Substitutions in a minibinder against a DUF995 domain-containing protein

The target was a DUF995 domain-containing protein from Alphaproteobacteria.

Target sequence: MSALRSFVLLLASATLLGGCWYSSSVSGGKDGTADMRKLDEAIAKTTPQQATAAMSNKTWRRVMGSGQAVHYSTSDGRDFLWIYGENRIFHGQWRVETGADAKGQTVTRLCFRYPADAINPLSNTPGAEWHCWSAGMVLHYVRERVDGDPLQLASRTQAPFPLDPRHQTLSQLQARIPR

Starting minibinder sequence: MSFDEYIEELEEIVKDAPGAEKSKELIRRFRDGEDMDAYTLLSFIMDDGGLSDDKLLEVYRVLKKIVERRE

Folding the sequences together gives this model.
Amino acid sequence: MSALRSFVLLLASATLLGGCWYSSSVSGGKDGTADMRKLDEAIAKTTPQQATAAMSNKTWRRVMGSGQAVHYSTSDGRDFLWIYGENRIFHGQWRVETGADAKGQTVTRLCFRYPADAINPLSNTPGAEWHCWSAGMVLHYVRERVDGDPLQLASRTQAPFPLDPRHQTLSQLQARIPR
Amino acid sequence: MSFDEYIEELEEIVKDAPGAEKSKELIRRFRDGEDMDAYTLLSFIMDDGGLSDDKLLEVYRVLKKIVERRE
């Protein structure tokens, strides 16, 4: 058995299992109209107080683009990030900002930065720069949120295992962590 | 504004971002109808594009206009 043949079989299996990561299965309506409307509402309605409450002492899982990420965000502005494609747990910071967008409308922003010795996994820029999103956008893509740090992200420098592109619940991830 | 003009606007918004090459390929797939709708495109650009918050909102607004015109 050549390594090439085994590699091809593994890729085919991963492709079949990973197909849903690139699916438009969450699209609502023609061309995503319903999903875009929900996003529009989230951007407009999310207050700084809501964003703060959504992050403070929460483990939260978001799914956007190529895969999933899991954060533990503390009440005092620390953020511990386990992201698809990376083997480390990034130890960084989060904060809520408010300000006007380019059209002068008030926007609540959720901002993150990570250590300067790494590429910031959210921005693909050097790590110490703050990367901000509309808080409503971020929260729209959150799939789960629980109190505390059940995955013990705050005590890890390395991921317990590679986070794969499949959607897994926090309970499923916890079950895969050795006791 | 035409569909092609909106596509050009999207490409202009992303061109200088760290993820510009990935974003341009995703925009091409969207333009060519390759299993990519506006909502999915936004999700990928948000994840991989490296855009500032203002630039990401610009992408969102262009995509919203594209979707609204197709109604």

All structures and effects on binding described here were predicted by computer rather than measured.

Trial 1. The starting design, the first incumbent, received D48E in helix 3 and Y60R in helix 4, and computed binding went down. E48 gained a hydrogen bond to target S66 and contact with L122. R60 replaced tyrosine's hydrogen bond to target D40 with a salt bridge, but no longer reached target M36 or M137. A charged side chain may have suited this largely nonpolar patch less well than a ring.

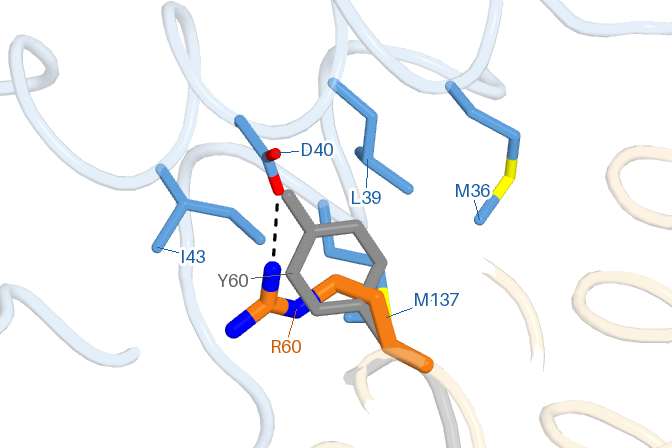
Y60R beside target M36, L39, D40, I43 and M137, with the old side chain in gray, the new one in orange and target residues in blue. In every panel, a dashed line is a polar contact in that particular model; the text goes by what most predictions agree on, which may be fewer bonds.

Trial 2. F44V and M46R, both in helix 3, made a much poorer predicted binder. V44 left target G65 and S66 for Y22. M46 had rested among target M64, W133, M137, V138 and Y141, whereas R46 lost M64 and V138 and came close to target R62. Placing a positive charge in a hydrophobic site, near another positive charge, was a plausible cost.

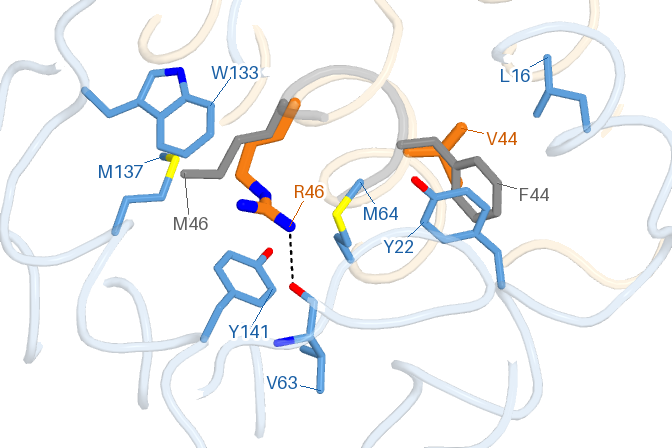
M46R and F44V with target Y22, V63, M64, W133, M137 and Y141.

Trial 3. L42V in helix 3 and R70Y in helix 4 were predicted to be deleterious. V42 still touched target M137, while Y70 gave up arginine's marginal contact with target D31. Binder S43 also lost its backbone-to-backbone hydrogen bond with target G65. These small changes offered no clear explanation.

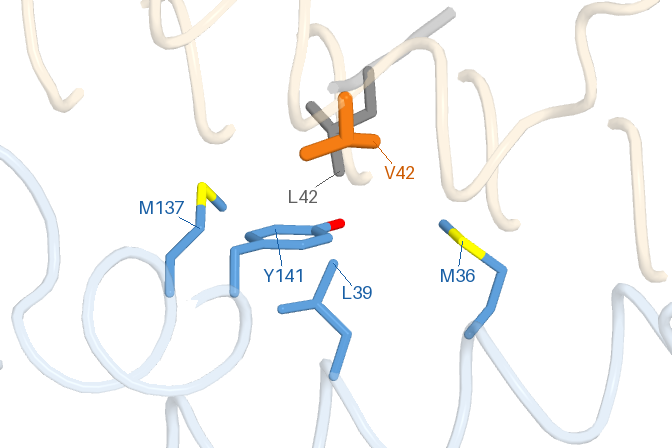
L42V near target M36, L39, M137 and Y141.

Trial 4. With T40E in helix 3 and Y60F in helix 4, computed binding went up. T40 had only grazed target S27, and E40 had no lasting partner. F60 gave up the hydrogen bond to target D40 and the contact with M137, but stayed against target M36, L39, D40 and I43, and binder L57 now reached I43 too. A purely hydrophobic ring may have fitted this helical face better, although neither substitution was tested alone. Both were carried forward in the new incumbent.

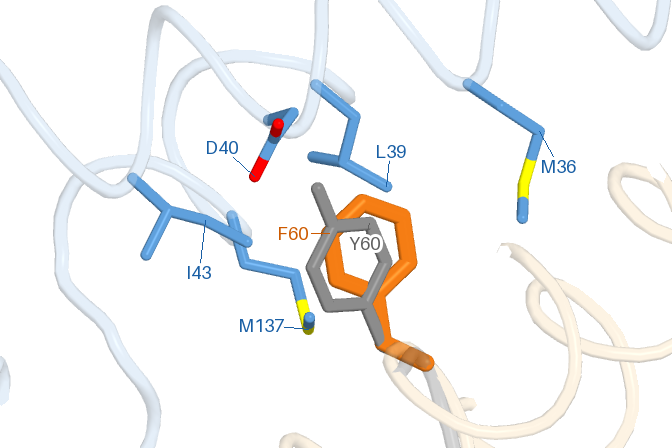
Y60F with target M36, L39, D40, I43 and M137.

Trial 5. The variant with M36Q, in the loop before helix 3, and D53Y, in helix 4, was predicted to bind worse. Q36 lost methionine's contact with target W21. Y53 spread onto target V107 and S134, but lacked aspartate's salt bridge to R109 and backbone hydrogen bond to C132. Binder D54 lost its own bridge to R109 as well, so the bulky ring may have disturbed its neighbors.

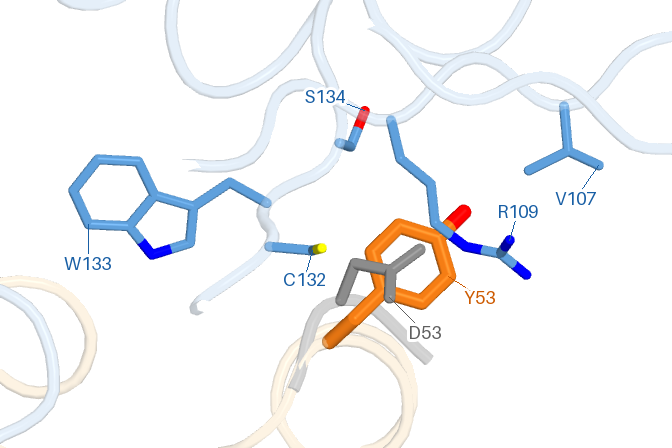
D53Y with target V107, R109, C132, W133 and S134.

Trial 6. Y39F and E40D, adjacent in helix 3, were expected to reduce affinity. Neither acid at binder position 40 held a steady contact. Y39 had hydrogen-bonded to target H140 and lain against G32, D35, M36, H140 and Y141. F39 kept the packing with target D35 and M36 and made a backbone hydrogen bond with Y141, but lost H140, suggesting that this hydroxyl helped to seat the ring.

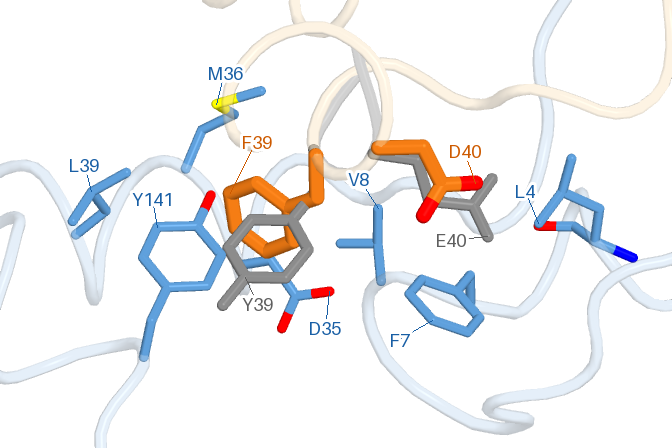
Y39F and E40D near target D35, M36, L39 and Y141, with the old binder laid onto the new pose.

Trial 7. D37N, in the loop before helix 3, and D48Y, within that helix, were expected to enhance affinity. Both aspartates had been at the fringe of the interface. N37 hydrogen-bonded to the backbone of target G29 and K30 and lay against D31, where a neutral amide able to donate hydrogen bonds plausibly suited better than an acid. Y48 hydrogen-bonded to target S66 and rested on L122. E48 had made similar contacts in trial 1, so these alone could not establish credit. This variant became the incumbent.

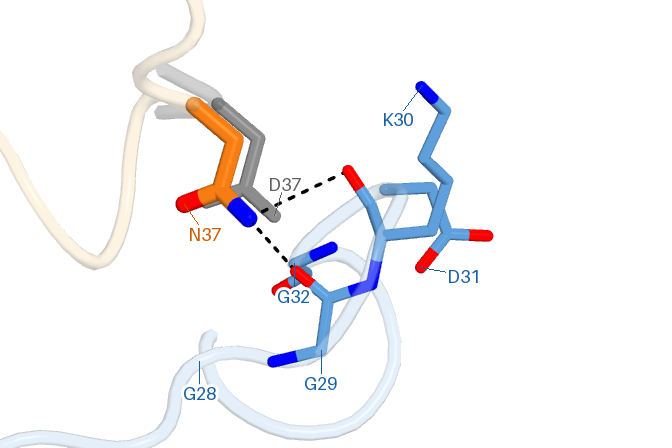
D37N beside target G28, G29, K30, D31 and G32.

Trial 8. D47L in helix 3 and D53L in helix 4 were predicted to be neutral. D47 had touched target M64 and L122 and hydrogen-bonded to the backbone of S66, whereas L47 only skimmed that region. L53 lost the salt bridge to target R109 but stayed against R109, C132 and W133. The bridge appeared dispensable, though new contacts from binder L42 and D54 may have compensated. The incumbent was retained.

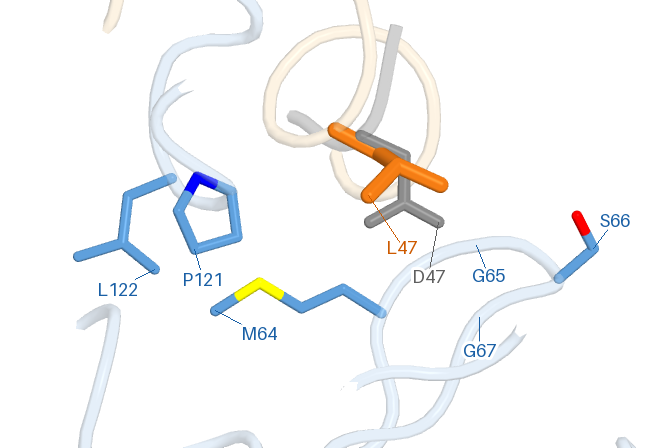
D47L with target M64, G65, S66, G67, P121 and L122.

Trial 9. Computed binding was essentially unchanged by R29M in helix 2 and M46L in helix 3, and neither was kept. Binder position 29 had no steady contact before or after. L46 met the same target residues as methionine: M64, W133, M137 and Y141. Together with the arginine of trial 2, this suggested that the site needed hydrophobic character more than methionine itself.

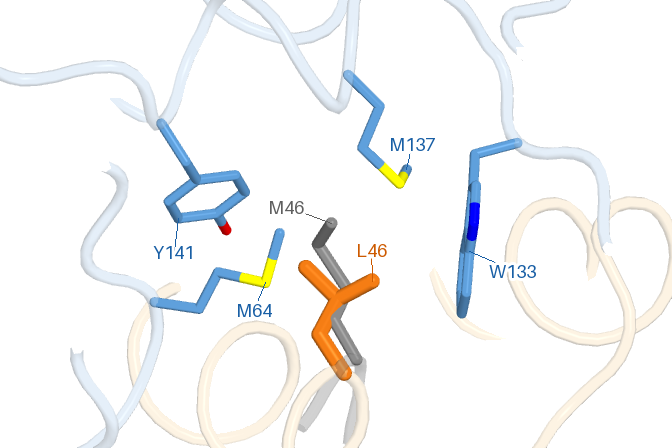
M46L among target M64, W133, M137 and Y141.

Trial 10. After F44E in helix 3 and G50E in the following loop, computed binding went down. E44 exchanged the ring's packing on target S66 for hydrogen bonds to it. E50 hydrogen-bonded to target N120, S123 and T125, in a region that glycine had hardly reached. The new bonds may not have repaid the cost of stripping water from the carboxylates, or of losing the ring and a flexible glycine.

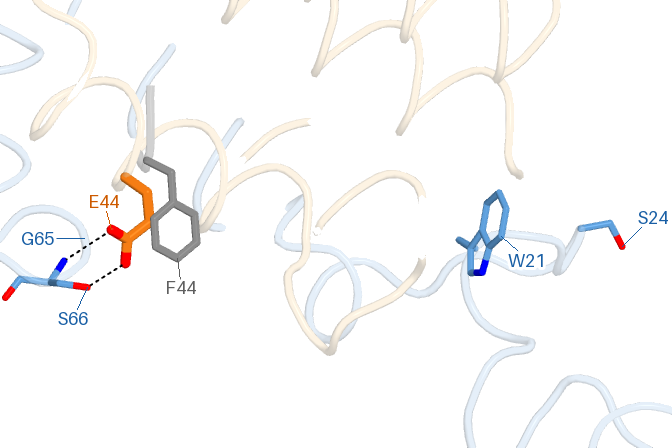
F44E with target W21, S24, G65 and S66.

Trial 11. D47Q in helix 3 and L51N in the loop after it yielded a poorer predicted binder. Q47 preserved the contact with target M64 and the hydrogen bond to the S66 backbone, but both it and binder Y48 lost target L122. N51 gained a backbone hydrogen bond with target H131, where leucine had no steady partner. L122 had also slipped away in trial 8 without a net penalty, so the cause remained unclear.

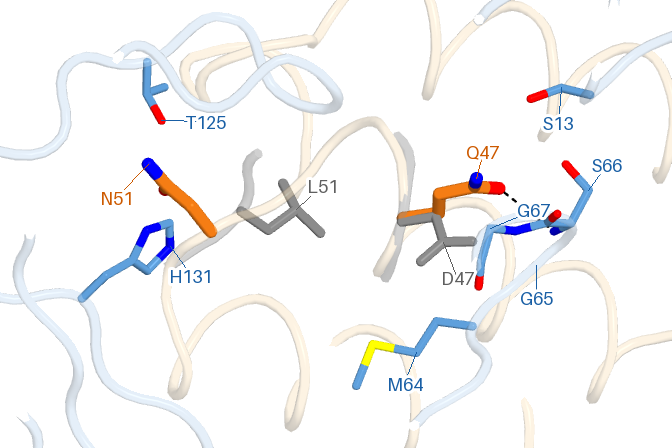
D47Q and L51N near target M64, G65, S66, G67, T125 and H131.

Trial 12. The combination of A38P in helix 3 and D53V in helix 4 was predicted to bind about as well as the incumbent, which stayed in place. P38 brushed target D31, where alanine had made no steady contact. Like leucine before it, V53 lay against target R109, C132 and W133 without a salt bridge. A modest aliphatic side chain again seemed adequate here.

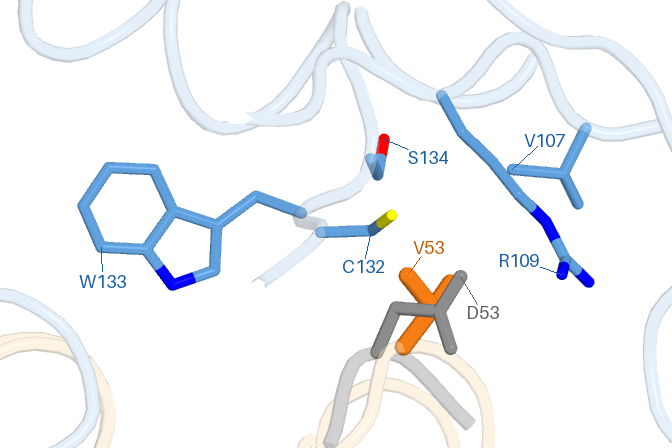
D53V with target V107, R109, C132, W133 and S134.

Trial 13. A38T in helix 3 and L63Y in helix 4 were predicted to be strongly deleterious. A38 had lacked a steady partner, and L63 had only just reached target M36. The variant could not be placed reliably on the target, so its contacts were unknown. The larger tyrosine might have crowded the interface or the binder's own core, but this was conjecture.

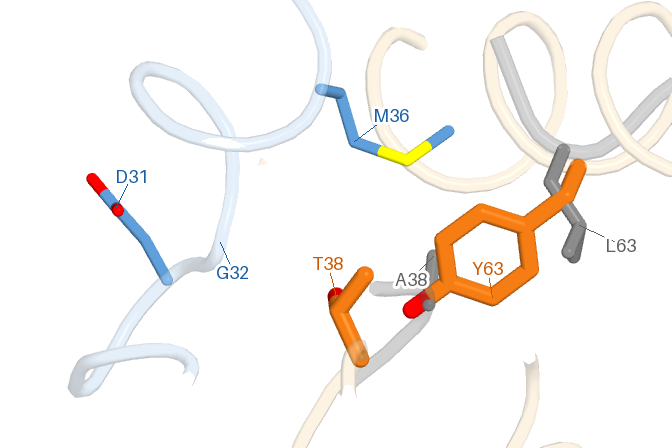
L63Y and A38T near target D31, G32 and M36, with the variant laid onto the earlier design's pose.

Trial 14. With N37S in the loop and Y39K in helix 3, the design was predicted to bind worse. The shorter S37 lost asparagine's hydrogen bonds to the backbone of target G29 and K30. K39 still hydrogen-bonded to target H140 and gained backbone bonds with D31 and Y141, but lost the ring's packing on D35, H140 and Y141. Reaching H140 thus seemed insufficient without the ring or the neighboring amide.

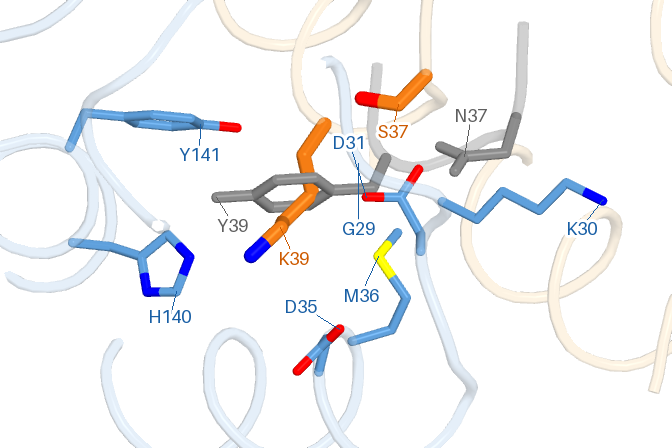
Y39K and N37S with target G29, K30, D31, D35, M36, H140 and Y141.

Trial 15. P18L, in an early binder loop, and E40K, in helix 3, were expected to reduce affinity. L18 lost proline's contact with target T125, while K40 only grazed target S27, where glutamate had no steady partner. The binder also shifted on the target, and its Y39 left target M36. Either the loss of a rigid proline or the charge reversal could have prompted the move.

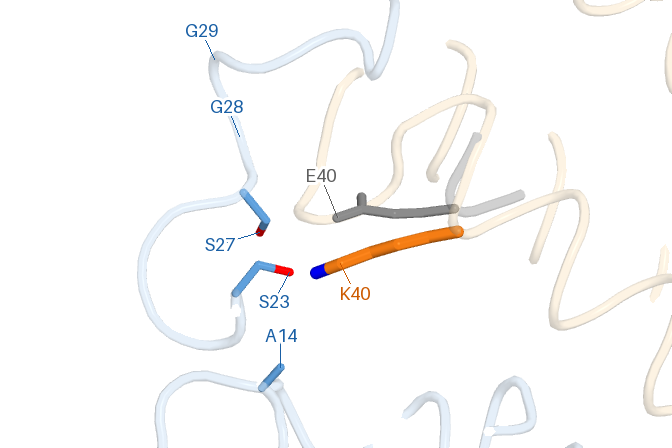
E40K near target A14, S23, S27, G28 and G29.

Trial 16. On introducing N37E in the loop and F60Y in helix 4, computed binding went down sharply. E37 lost asparagine's contacts with target G29, K30 and D31, as might be expected of an acid beside an aspartate. Y60 hydrogen-bonded to the backbone of target M36 but no longer reached I43. The result agreed with trials 4 and 7, without separating the two positions.

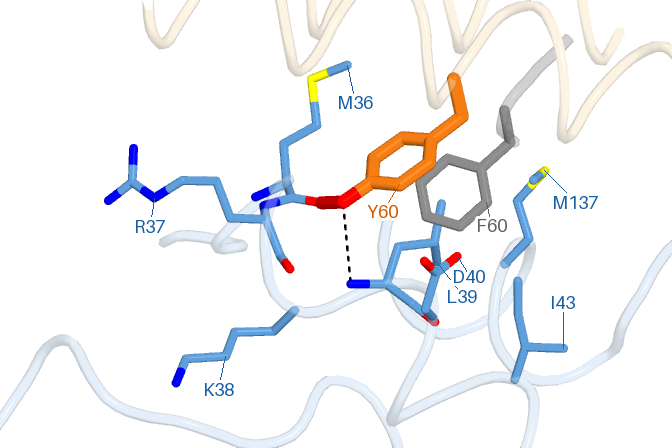
F60Y with target M36, R37, K38, L39, D40, I43 and M137.

Trial 17. Y39M in helix 3 and L51V in the following loop were predicted to bind far worse. M39 touched target D35, M36 and L39 and made a backbone hydrogen bond with Y141, but lost H140 and the packing on Y141. V51 added only a glancing contact with target W133. Binder N37 and D47 also lost hydrogen bonds to the target backbone. Methionine probably could not supply tyrosine's combination of a flat surface and a polar tip.

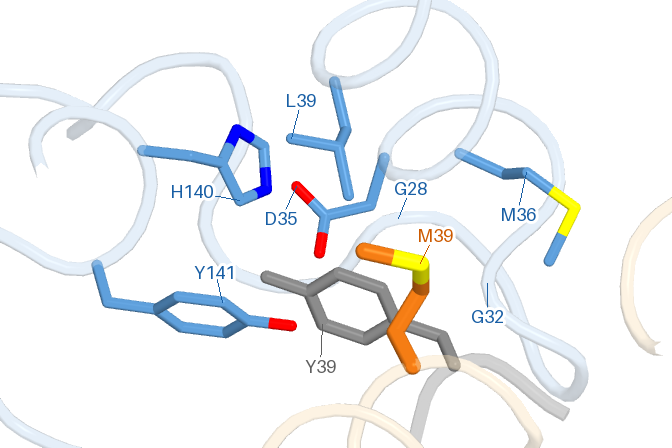
Y39M with target G28, G32, D35, M36, L39, H140 and Y141.

The best design overall came from trial 7 and carried D37N, T40E, D48Y and Y60F. It was a far better predicted binder than the starting design, and its interface was modelled with confidence.

Final sequence: MSFDEYIEELEEIVKDAPGAEKSKELIRRFRDGEDMNAYELLSFIMDYGGLSDDKLLEVFRVLKKIVERRE

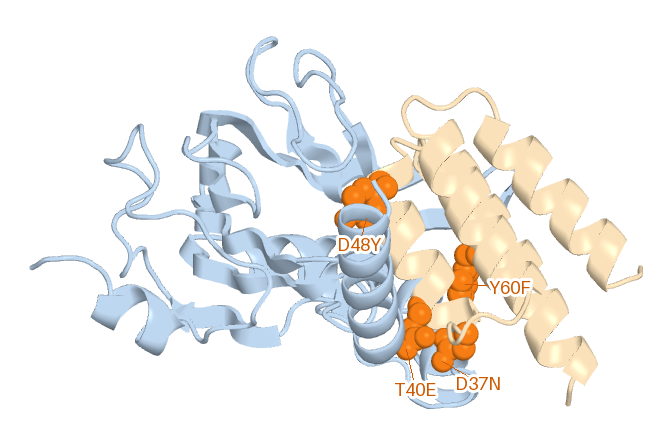
The final complex, with the target in pale blue, the binder in pale orange and side chains that differ from the start as orange spheres.

Because substitutions came in pairs, the preferences at single positions remained inferences. The predictions favored an interface carried by binder helices 3 and 4, with methionine or leucine at position 46 against target M64, W133, M137 and Y141, and phenylalanine at 60 against target M36, L39 and I43. At binder position 39 they favored tyrosine, whose ring and hydroxyl both engaged target H140, and at 37 asparagine, facing the backbone of target G29 and K30. Binder F44 and Y48 covered the target loop around S66.

Binder R61 and K64 formed salt bridges with target D101 and D40, respectively, but were never varied. The bridge from binder D53 to target R109 appeared optional, since leucine and valine were tolerated there.

The predictions argued against arginine at binder positions 46 and 60, an acid at 37, replacing Y39 or F44, and a bulky tyrosine at 53 or possibly 63. Extra hydrogen bonds were no guarantee of better computed binding, particularly when they came at the expense of a well-seated aromatic ring.